# Edits to a nanobody against a Sphingomonadales lysozyme

Target, lysozyme from Sphingomonadales: MTDIRKPIFDAVRAAGKSGLFNDSAKITALDALLDDFGIPKSEPAVTDVTLKILLEIAKHEGIVPEAYKDSVGVWTWGIGVTNASGHQVYPRYKDNPQTLPYTLKVAVWLMRQKYLPPVLAAFEDCNLTENELGAALSFQYNTGGIARATWVKQVVAGQLAEARVSILNWNKPPEILGRRKAERDLFFDGKWAGDGKALVYGVAKPSYHPKGAVNTDITAAAREALKP

Starting nanobody, numbered sequentially along the chain: QVQLQESGGGLVQAGGSLRLSCAASERISSFRRIGWFRQAPGREREFLAQISLKSGSTYYAESVKDRTTISRDNAKNTVYLEMNNLNADDTGIYFCAARRPGVGLEGFRWQYWGQGTQVTVSS

All structures were predicted, and all binding outcomes were computed from their interfaces rather than measured.

1. Editing the binder's tyrosine 59 to leucine and glutamate 106 to lysine increased predicted affinity. In CDR2, Tyr59 had rested against target Lys153 and Ala157, whereas Leu59 met Val156 and Ala157, a nonpolar patch suited to an aliphatic side chain. In CDR3, Glu106 had only grazed target Met1, and Lys106 found no stable partner. The step did not separate the two edits, and both entered the current lead.

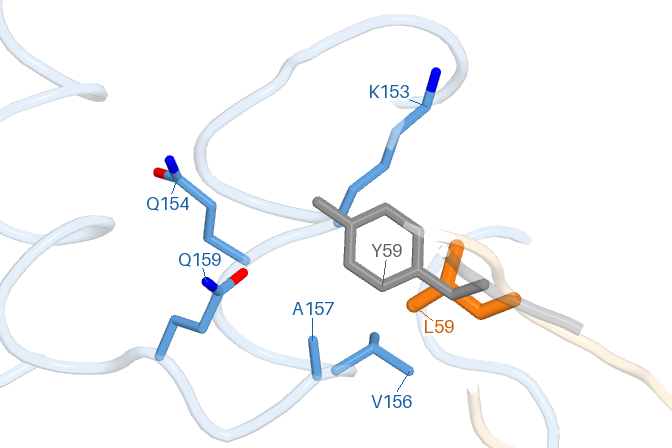
Tyrosine 59 to leucine near target Lys153, Val156 and Ala157, with the old side chain gray, the new one orange and target residues blue. Throughout, dashed lines are the polar contacts of just the one model drawn; some don't hold up in repeat predictions, and the text doesn't count them.

2. Valine 103 to threonine left predicted affinity about the same. In CDR3, Val103 had touched target Glu43, Ala45, Asn127 and Thr129, and the similarly sized but more polar threonine kept only the last two. The lost contacts apparently mattered little here, and the edit was not kept.

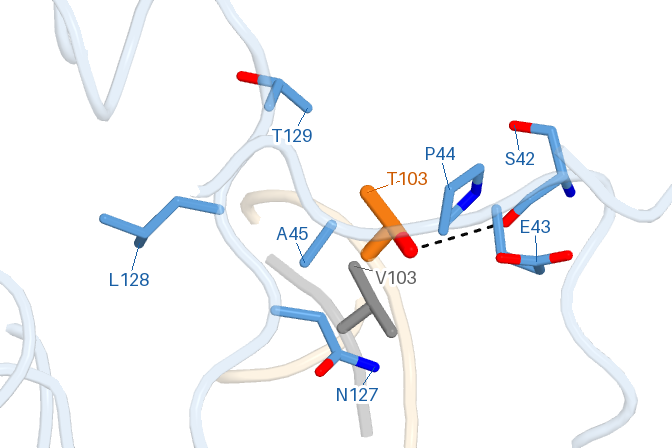
Valine 103 to threonine near target Glu43, Ala45, Asn127 and Thr129.

3. With phenylalanine 108 to tyrosine, predicted affinity was essentially unchanged. This CDR3 ring had occupied a hydrophobic patch of target Phe123, Cys126, Leu128, Val155 and Val156. Tyr108 added hydrogen bonds to the backbone of Phe123 and Cys126 but left Leu128, and binder Ser52 lost its hydrogen bond to target Asp125. Gains and losses may have cancelled, and the current lead stood.

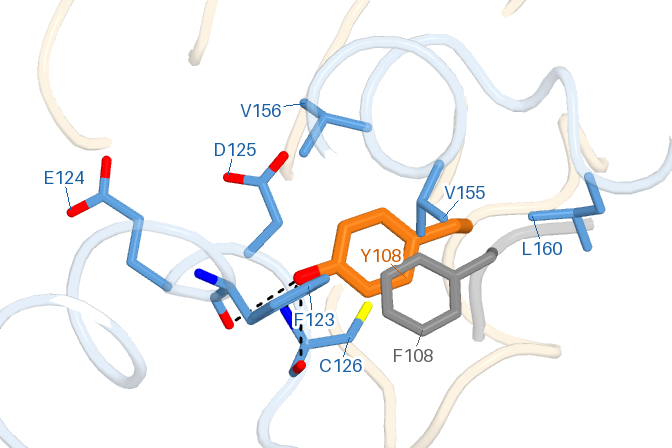
Phenylalanine 108 to tyrosine near target Phe123, Cys126, Val155 and Val156.

4. Glycine 102 to asparagine, together with phenylalanine 108 to serine, sharply decreased predicted affinity. The variant could not be placed reliably on the target, so its contacts were unknown. Removing the ring from the hydrophobic patch was a plausible cause, but Gly102, whose backbone had bonded to target Asn127, changed too. Neither edit was retained.

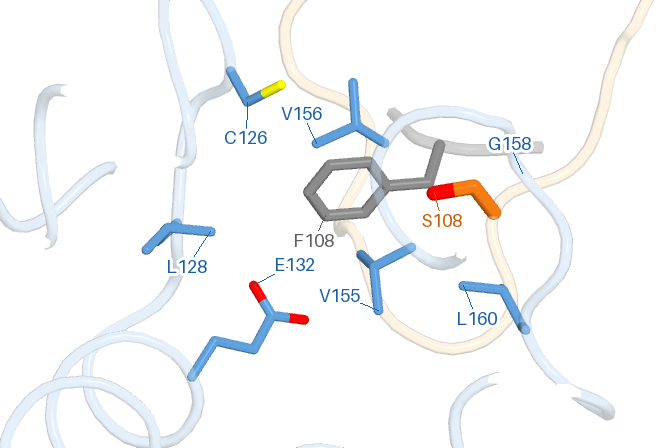
Phenylalanine 108 to serine, with the variant laid onto the earlier pose, near target Cys126, Leu128, Val155 and Val156.

5. Glycine 102 to aspartate increased predicted affinity. This CDR3 residue kept its backbone hydrogen bond to target Asn127 and now reached the target's N-terminus, touching Met1 and bonding to the backbone of Thr2. These additions may have outweighed the loss of a salt bridge between binder Arg33 and target Asp125. The variant became the current lead.

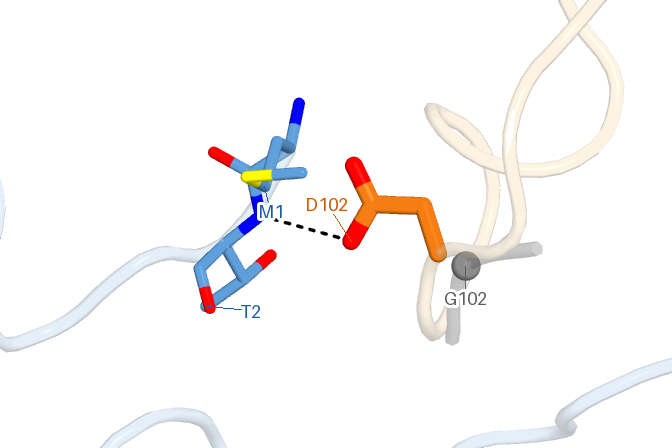
Glycine 102 to aspartate near target Met1 and Thr2.

6. Combining leucine 59 to tyrosine with valine 103 to threonine decreased predicted affinity. Tyr59 lacked leucine's contact with target Val156, while Thr103 left target Ala45 and gained a hydrogen bond to the Glu43 backbone. Binder Asp102 also lost its bond to target Asn127. The cost could not be assigned to either edit from this step alone, and both were dropped.

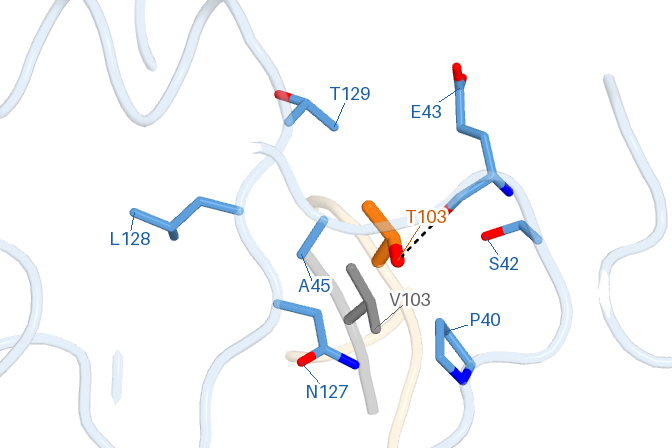
Valine 103 to threonine near target Glu43, Ala45, Asn127 and Thr129.

7. Leucine 59 to tyrosine, paired with phenylalanine 108 to tyrosine, produced a large decrease in predicted affinity. Position 59 again lost target Val156. Tyr108 bonded to the backbone of target Phe123 and Cys126, but binder Ser52 and Lys54 both lost contacts with target Asp125, suggesting a looser fit along CDR2. The current lead was retained.

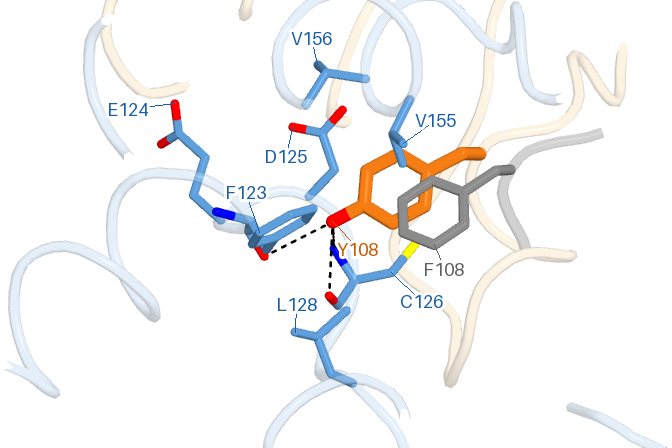
Phenylalanine 108 to tyrosine near target Phe123, Asp125, Cys126 and Leu128.

8. On its own, leucine 59 to tyrosine greatly decreased predicted affinity and was discarded. Tyrosine still touched target Lys153 and Ala157 but not Val156, and new hydrogen bonds from binder Ser55 and Ser57 to target Glu124 did not compensate. The smaller, branched leucine probably fitted this patch better, which suggested that position 59 had contributed to the outcomes of steps 1, 6 and 7.

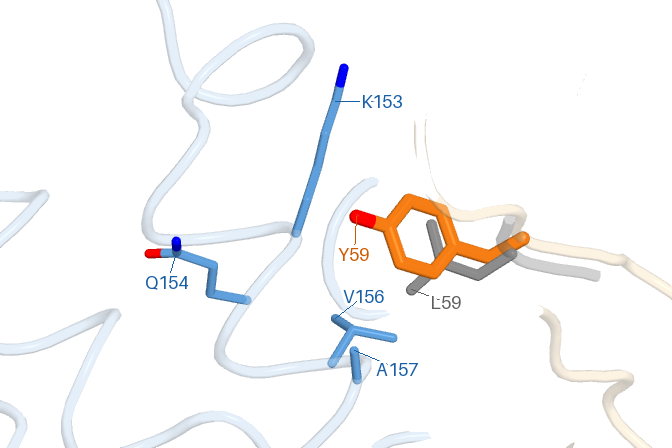
Leucine 59 to tyrosine near target Lys153, Val156 and Ala157.

9. Phenylalanine 108 to tyrosine, tried alone on the current lead, decreased predicted affinity. Tyr108 again gained two hydrogen bonds to the target backbone and lost Leu128. The pose shifted, and target Asp125 exchanged its contacts with binder Ser52 and Lys54 for salt bridges with Arg33 and Arg99. Neutral in step 3 and costly here, the hydroxyl seemed at best to offset the rearrangement it caused. Phe108 stayed.

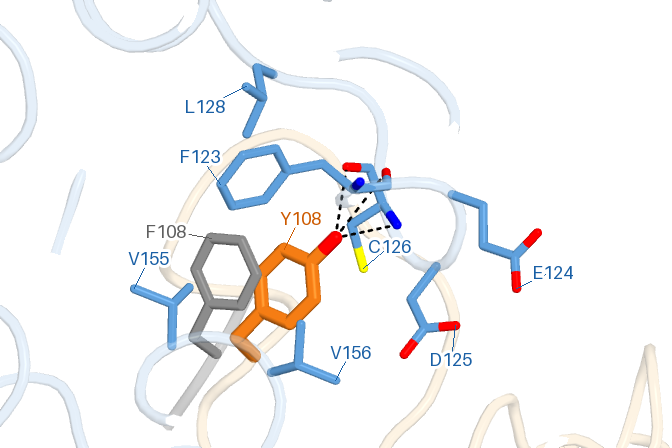
Phenylalanine 108 to tyrosine among target Phe123, Asp125, Cys126, Leu128 and Val156.

10. Changing leucine 105 to phenylalanine caused a steep decrease in predicted affinity. In CDR3, Leu105 had nestled against target Leu160 and Phe188 while its backbone bonded to Glu132. Phe105 lost all three and lay against target Lys6 and Phe9 instead. The rigid, bulkier ring probably did not fit the original site, and the edit was rejected.

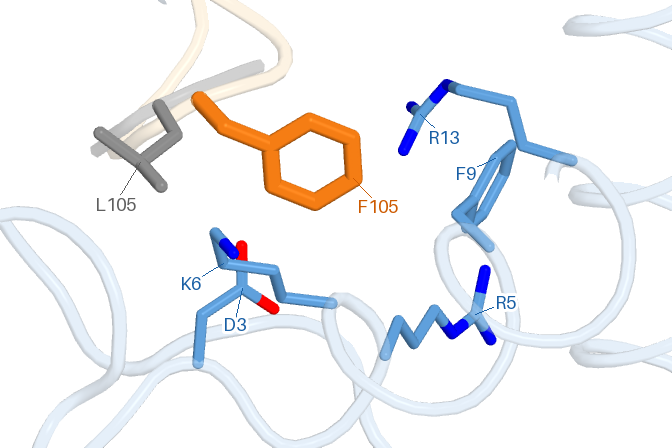
Leucine 105 to phenylalanine, with the old binder laid onto the new pose, near target Lys6 and Phe9.

11. When aspartate 102 was edited to tyrosine, predicted affinity increased. Tyr102 gave up the contacts with target Met1 and Thr2 and only brushed Asn127, so its own contacts did not explain the gain. The effect may have been indirect: the backbones of binder Ser55 and Pro101 gained hydrogen bonds to target Asp125 and Asn127, respectively, and binder Val103 reached target Pro44. Tyr102 joined the current lead.

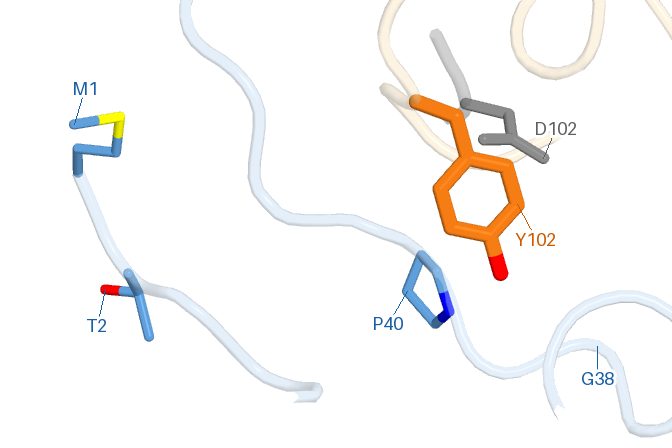
Aspartate 102 to tyrosine near target Met1, Thr2, Gly38 and Pro40.

12. Serine 55 to arginine with glycine 104 to glutamine strongly decreased predicted affinity, and no dependable pose emerged. Ser55 in CDR2 had bonded to target Asp125 through both side chain and backbone, and Gly104 in CDR3 had bonded backbone to backbone with target Asn127. A long side chain might have disrupted either close approach, but the effects were not separated. Neither edit was carried forward.

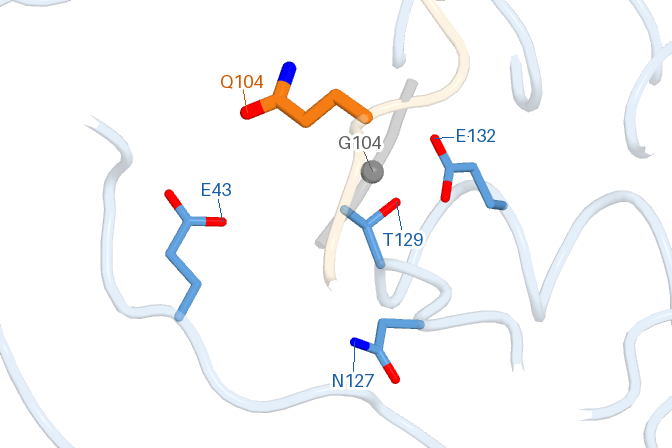
Glycine 104 to glutamine, with the variant laid onto the earlier pose, near target Glu43, Asn127, Thr129 and Glu132.

13. Serine 55 to proline led to a large decrease in predicted affinity. Proline has neither a hydroxyl nor a backbone NH, and it made no lasting target contact. Losing both hydrogen bonds to target Asp125 was the likely cause, and neighbouring binder Lys54 also parted from that residue. Ser55 was kept.

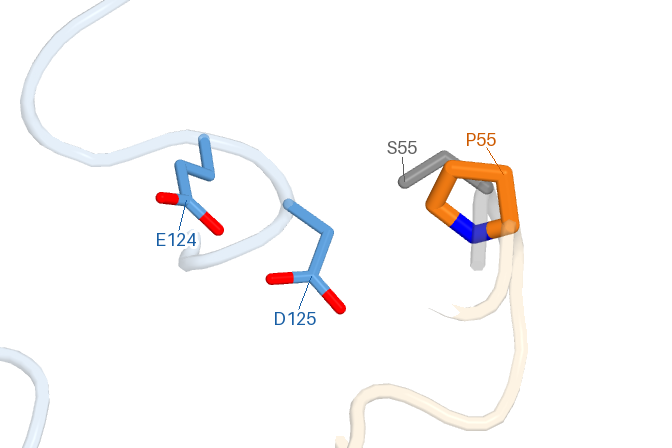
Serine 55 to proline near target Glu124 and Asp125.

14. With serine 57 to asparagine, predicted affinity decreased. In CDR2, Ser57 had only skimmed target Glu124 and Asp125. Asn57 formed a hydrogen bond to Glu124, but binder Ser55 lost its backbone bond to Asp125, possibly an unfavorable exchange. The edit was not adopted.

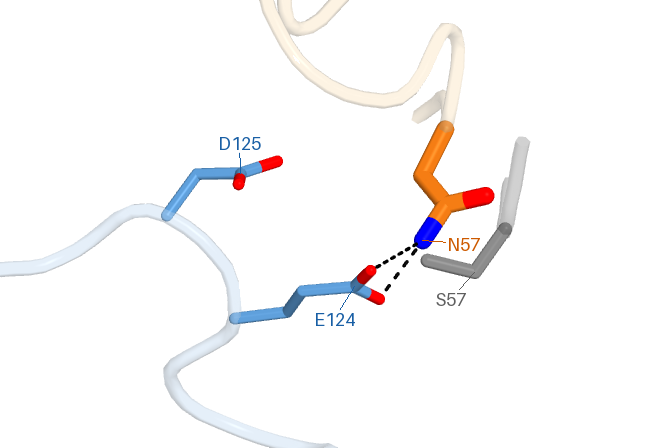
Serine 57 to asparagine near target Glu124 and Asp125.

The best design came from step 11 and carried tyrosine 59 to leucine, glycine 102 to tyrosine and glutamate 106 to lysine. Its predicted affinity was greatly increased over the start, and its interface was modelled with confidence.

Final sequence: QVQLQESGGGLVQAGGSLRLSCAASERISSFRRIGWFRQAPGREREFLAQISLKSGSTLYAESVKDRTTISRDNAKNTVYLEMNNLNADDTGIYFCAARRPYVGLKGFRWQYWGQGTQVTVSS

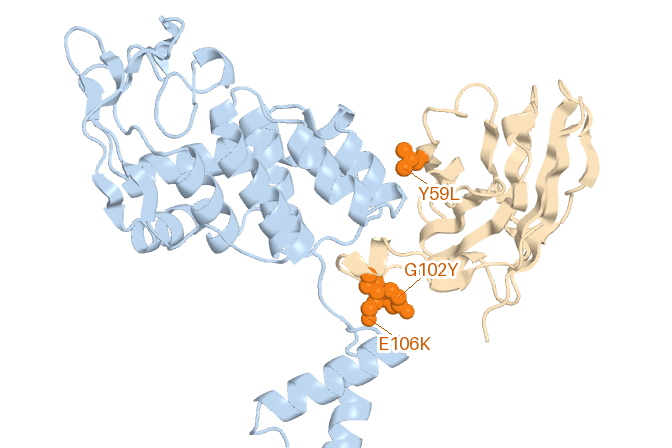
The final complex, with the target pale blue, the binder pale orange and side chains that differ from the start as orange spheres.

Overall, the predictions favored well-fitting nonpolar side chains at three binder positions: Leu59 against target Val156 and Ala157, Leu105 against Leu160, Phe187 and Phe188, and Phe108 against Phe123, Cys126, Leu128, Val155 and Val156. They also favored hydrogen bonds from binder Arg32, Ser52 and Ser55 to target Asp125, and from the backbones of binder Pro101 and Gly104 to target Asn127. Tyrosine did best of the residues tried at binder position 102, perhaps indirectly, while Lys106 was never tested alone.

The predictions disfavored tyrosine at 59, phenylalanine at 105, proline at 55 and asparagine at 57, as well as the pairs Asn102 with Ser108 and Arg55 with Gln104. Tyrosine at 108 was neutral at best. At both 57 and 108, new hydrogen bonds brought no predicted benefit when they came with the loss of a bond between CDR2 and target Asp125.